Client: What is the target, and where does the binder sit?

Consultant: It is a DUF3515 family protein from Arsenicicoccus, possibly a single domain. The site comprises an exposed strand, a neighbouring helix and nearby loops.

Client: Here is the target sequence: MALLAVAVTLWVLRPRPVEVSPAAADGSPACRQAAQRWPDAVAGLERRTDLRGATSAAAWGDPAIIARCGVPALGPSTQQCVQVDGVDWVVGDLSDGQRLTSYGTDPAIEVLVPRTYAPAPLRVSPFAAAAKALPRTGHRCS

And the starting minibinder, 66 residues long: QRTHVYIFNFYSRRKAERALRELRRAARRLRRAARRRGGRIRFRFRLQQISDDDRRFKLYLYYTEP

How do they meet?

Consultant: The binder's first strand pairs with the target's Cys81 to Asp85 stretch. Every structure and binding verdict here comes from computation rather than experiment.

Client: Would changing binder valine 5 to arginine make it bind better or worse than the start?

Consultant: Better, by prediction. Arg5 keeps valine's backbone hydrogen bonds with target Asp85 and adds a bond to target Gln83, which its long polar side chain seems suited to reach. Although binder Tyr11 loses its bond to target Ser142, this mutant becomes the running best.

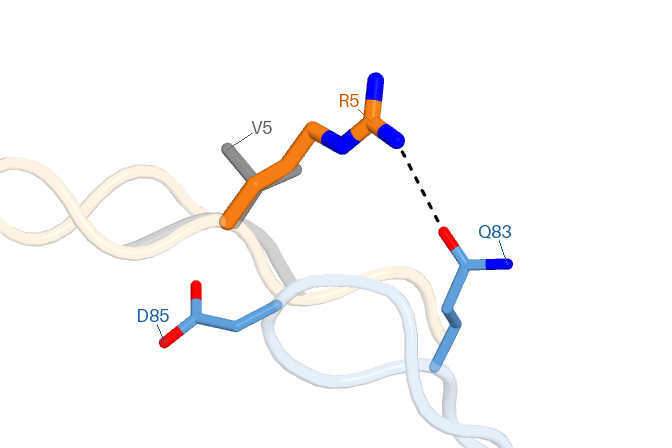
Valine 5 to arginine near target Gln83 and Asp85, with the old side chain gray, the new orange and target residues blue. In every panel, a dashed line is a polar contact in that particular model; the description keeps to bonds found in a majority of the models.

Client: Is asparagine 9 to phenylalanine expected to enhance or reduce affinity?

Consultant: It is expected to enhance it greatly, and is carried forward. Both residues pair with the backbone of target Cys81. Phe9 gives up asparagine's extra bond there, but bonds through its backbone to target Gln80 and rests against target Cys81, Cys141 and Ser142. That cysteine patch probably suits a broad nonpolar ring.

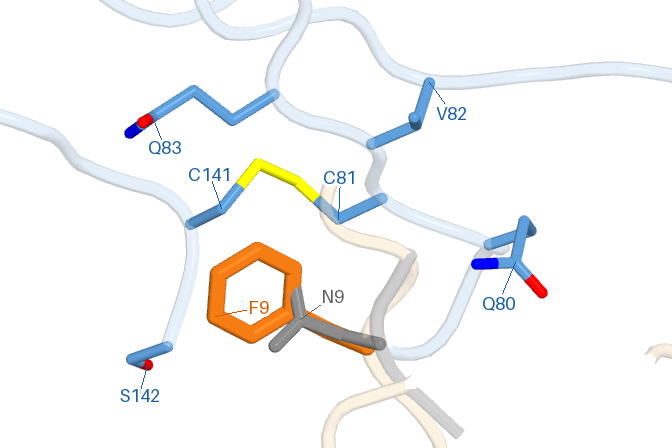
Asparagine 9 to phenylalanine, with target Gln80, Cys81, Cys141 and Ser142.

Client: True or false: tyrosine 6 to phenylalanine changes binding very little.

Consultant: False; predicted binding improves, and Phe6 stays. The ring still lies against target Val84, Pro121 and Leu122, losing only a hydrogen bond to the Leu122 backbone. Perhaps burying a hydroxyl among these nonpolar groups costs more than the bond repays.

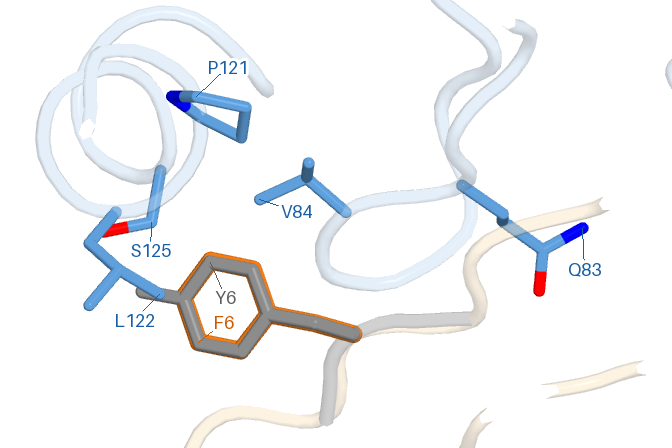
Tyrosine 6 to phenylalanine beside target Val84, Pro121 and Leu122.

Client: Would the phenylalanine 6 to tryptophan mutant bind better or worse than the running best?

Consultant: Worse, as modelled. Trp6 keeps the same partners, reaches target Ser125 and bonds to the backbone of target Pro121. However, binder Tyr11, Leu23 and Leu61 lose their respective contacts with target Thr78, Pro119 and Leu122, suggesting that the larger ring disturbs the surrounding fit.

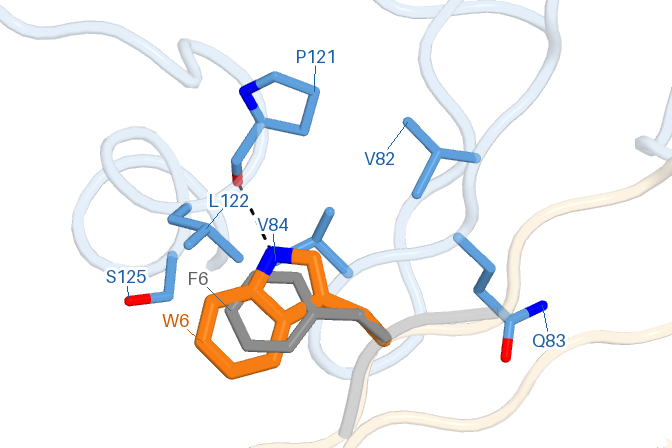
Phenylalanine 6 to tryptophan among target Val84, Pro121, Leu122 and Ser125.

Client: Should isoleucine 7 to asparagine raise or lower affinity?

Consultant: It is expected to lower it sharply. Asn7 retains backbone pairing and packing with target Gln83 and adds a hydrogen bond to it, while binder Arg5 loses its own. The polar newcomer may merely compete with Arg5 while offering less nonpolar surface than isoleucine.

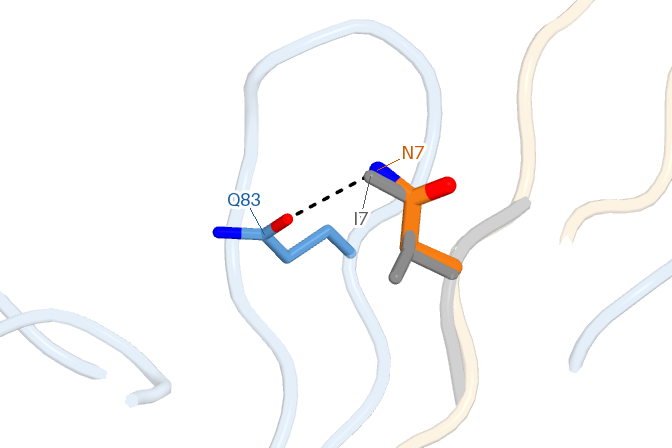
Isoleucine 7 to asparagine next to target Gln83.

Client: True or false: histidine 4 to lysine, phenylalanine 9 to tyrosine and leucine 23 to serine together change binding very little.

Consultant: False; predicted binding deteriorates severely. In the running best, His4 bonds to target Asp85, Phe9 covers the target's cysteines and Leu23 touches target Pro119. The mutant cannot be placed reliably on the target, so there are no new contacts to explain the drop, and no edit can be singled out.

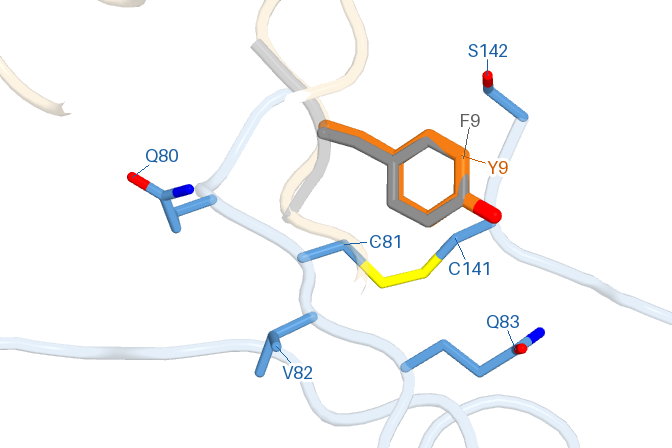
Phenylalanine 9 to tyrosine, with target Cys81, Cys141 and Ser142.

Client: Would leucine 30 to valine bind better or worse?

Consultant: Worse, the prediction says. Leu30, on the binder's helix, grazes target Leu122 and Arg123, whereas Val30 makes no lasting contact. Binder Leu61 and Tyr11 also come away from target Leu122 and Thr78. Valine's shorter reach, or its poorer fit in helices, might be responsible.

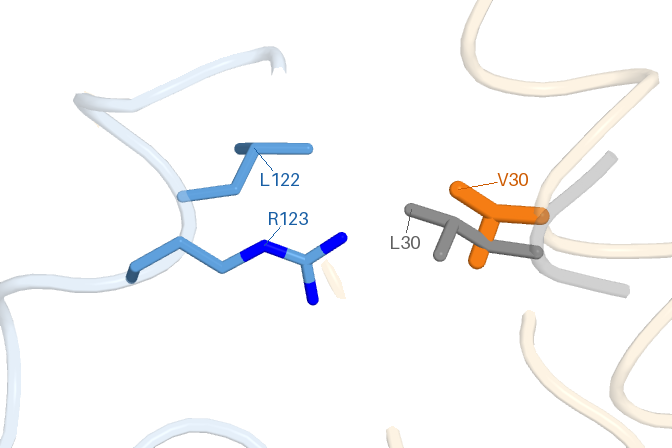
Leucine 30 to valine near target Leu122 and Arg123.

Client: Is combining phenylalanine 6 to methionine, phenylalanine 8 to valine and leucine 30 to tyrosine expected to enhance or reduce affinity?

Consultant: The expectation is reduced affinity. Met6 keeps the ring's partners and adds target Val82, while Val8 trades target Pro121 for Gln80. Tyr30 gains packing and hydrogen bonds to target Ala118 and Arg123, but binder Tyr11, Leu23 and Leu61 lose contacts. Removing two rings from the strand may outweigh the gains, though the edits cannot be separated.

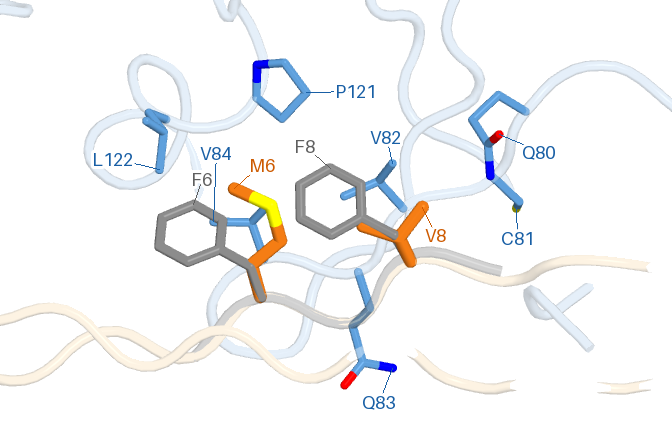
Phenylalanine 6 to methionine and phenylalanine 8 to valine, with target Val82, Val84, Pro121 and Leu122.

Client: True or false: isoleucine 7 to threonine, phenylalanine 9 to asparagine and phenylalanine 10 to leucine make little difference.

Consultant: False; modelled binding is far weaker. Thr7 and Leu10 still meet target Gln83 and Gln80, but Asn9 no longer reaches target Cys141 or Ser142, and binder Arg5 loses its Gln83 bond. Undoing the earlier gain at position 9 probably contributes, and the other edits may too.

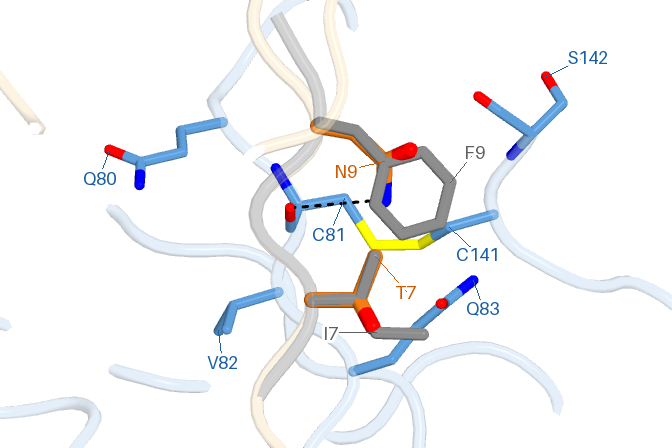
Phenylalanine 9 to asparagine and isoleucine 7 to threonine, with target Cys81, Gln83, Cys141 and Ser142.

Client: Would the leucine 30 to glutamate mutant bind better or worse?

Consultant: Neither; it is predicted to be about the same, so Leu30 stays. Glu30 replaces leucine's glancing contacts with a salt bridge to target Arg123, while binder Leu23 leaves target Pro119. These may cancel, or the bridge may gain little in competition with water.

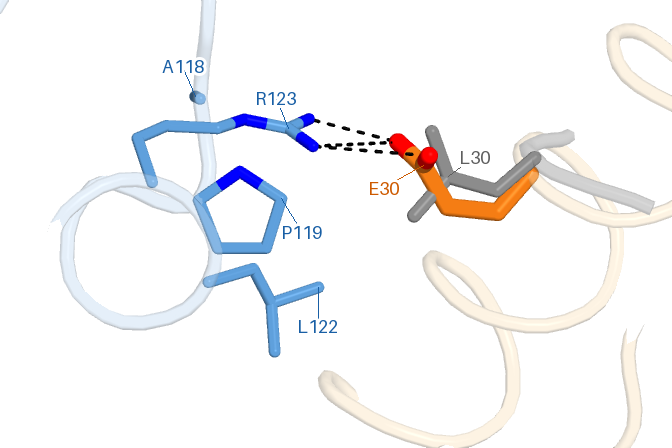
Leucine 30 to glutamate near target Pro119, Leu122 and Arg123.

Client: Should phenylalanine 6 to tyrosine, phenylalanine 9 to aspartate and leucine 30 to methionine together enhance or reduce affinity?

Consultant: A large reduction is expected. Tyr6 adds hydrogen bonds to target Leu122 and Ser125, and Met30 only brushes the target, as leucine does. Asp9 loses both the cysteine packing and the backbone pairing with target Cys81. That looks costly, but tyrosine at position 6 is also unfavorable alone.

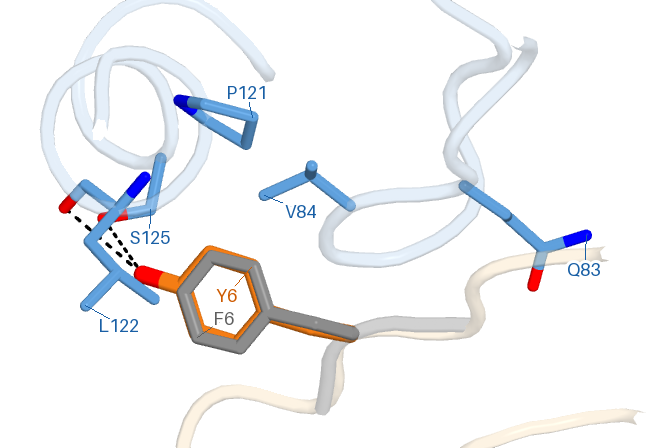
Phenylalanine 6 to tyrosine beside target Val84, Pro121, Leu122 and Ser125.

Client: True or false: glutamate 17 to leucine changes binding very little.

Consultant: True, by prediction, and the edit is not kept. Neither residue at this helix position holds a contact with the target, which probably explains the indifference. Binder Leu23 slips off target Pro119 without evident cost.

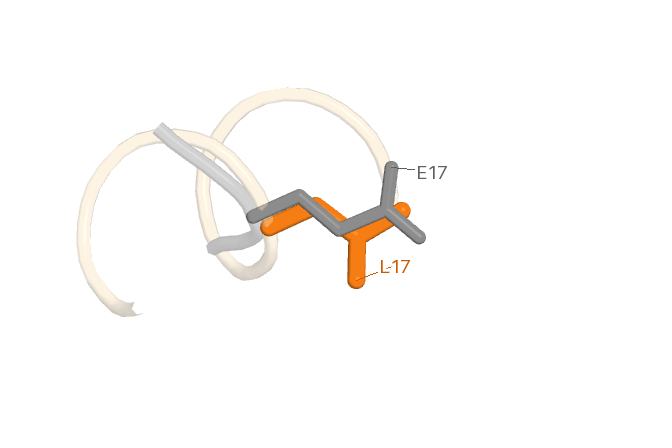
Glutamate 17 to leucine, with no target residue close enough to draw.

Client: Would glutamate 65 to threonine bind better or worse?

Consultant: Neither; computed binding is about level, and the running best stands. This position on the binder's third strand has no stable partner on the target before or after.

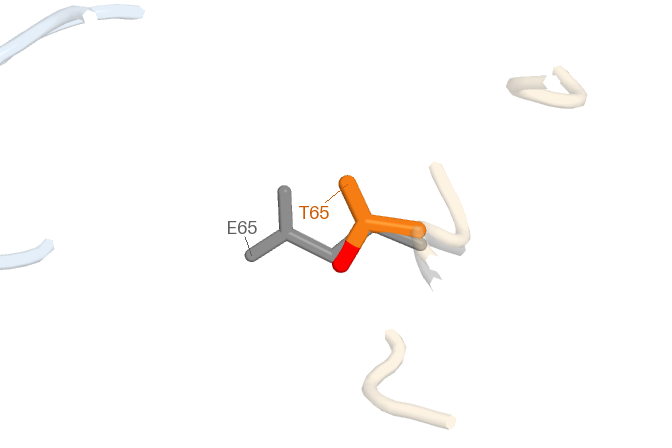
Glutamate 65 to threonine, with no target residue near enough to show.

Client: Is tyrosine 11 to phenylalanine expected to enhance or reduce affinity?

Consultant: It is expected to do neither, so Tyr11 remains. This loop residue leans on target Thr78, and without the hydroxyl it only skims it. That contact appears to matter little.

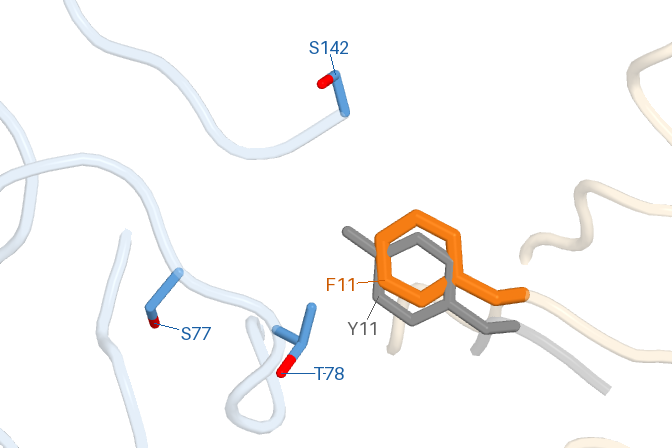
Tyrosine 11 to phenylalanine near target Ser77, Thr78 and Ser142.

Client: True or false: alanine 19 to methionine, aspartate 54 to proline and tyrosine 63 to isoleucine leave binding much the same.

Consultant: False; predicted binding improves, and all three join the running best. None of the old residues steadily touches the target. Now Ile63, on the third strand, meets target Leu122, and Met19, on the helix, grazes target Gln80. Pro54 has no steady contact but might stiffen its loop. Binder Leu23 and Arg56 lose contacts with target Pro119 and Ser142. Added nonpolar packing may compensate, but the credit belongs to the set.

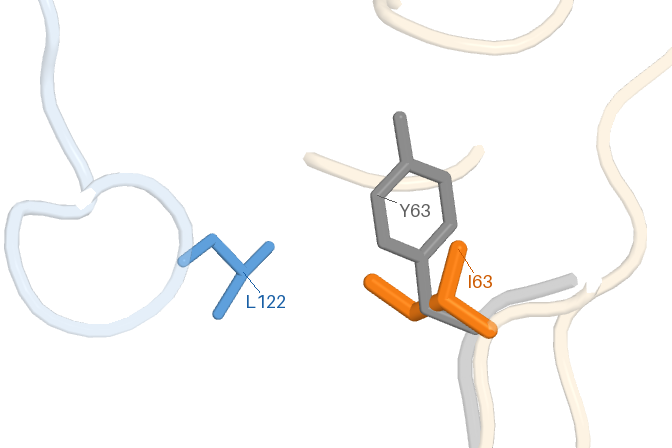
Tyrosine 63 to isoleucine beside target Leu122.

Client: Would a mutant with isoleucine 7 to valine, phenylalanine 10 to isoleucine and arginine 56 to leucine bind better or worse?

Consultant: Far worse, as modelled. Val7 keeps its backbone pairing with target Gln83 but stops packing against it, Ile10 scarcely reaches target Gln80, and Leu56 loses arginine's faint touch on target Ser142. Thinner packing along the strand is a plausible cause, though no edit is isolated.

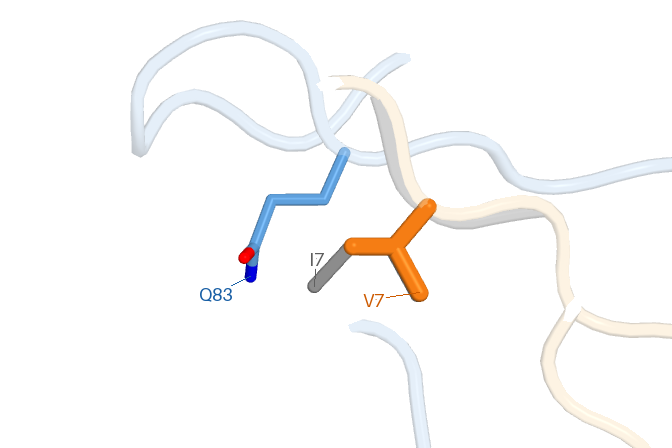
Isoleucine 7 to valine next to target Gln83.

Client: Which design comes out best overall?

Consultant: The one carrying Arg5, Phe6, Phe9, Met19, Pro54 and Ile63, which is predicted to bind far better than the start, with a confidently modelled interface. Its sequence is: QRTHRFIFFFYSRRKAERMLRELRRAARRLRRAARRRGGRIRFRFRLQQISDDPRRFKLYLYITEP

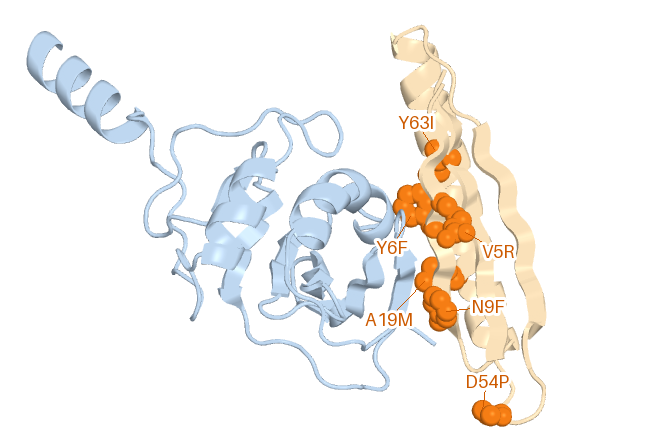
The final complex, target pale blue and binder pale orange, with side chains that differ from the start as orange spheres.

Client: So what does this target want from a binder?

Consultant: The predictions favor a strand that pairs with target Cys81, Gln83 and Asp85 and carries sizeable nonpolar side chains. Binder Phe9 covers the target's cysteines, Phe6 fits target Val84, Pro121 and Leu122, and Ile7 lies against target Gln83. Binder Phe8 meets target Val82 and Pro121, and Phe10 meets target Gln80, though neither is tested alone. Polar residues suit the strand's beginning, where His4 bonds to target Asp85 and Arg5 to target Gln83. Beyond the strand, binder Leu23, Leu61 and Ile63 gather around target Leu122.

The predictions argue against tyrosine or tryptophan at binder position 6, small polar residues at 7 or 9, and valine at 30. In general, they favor preserving snug nonpolar packing over trading it for an extra hydrogen bond.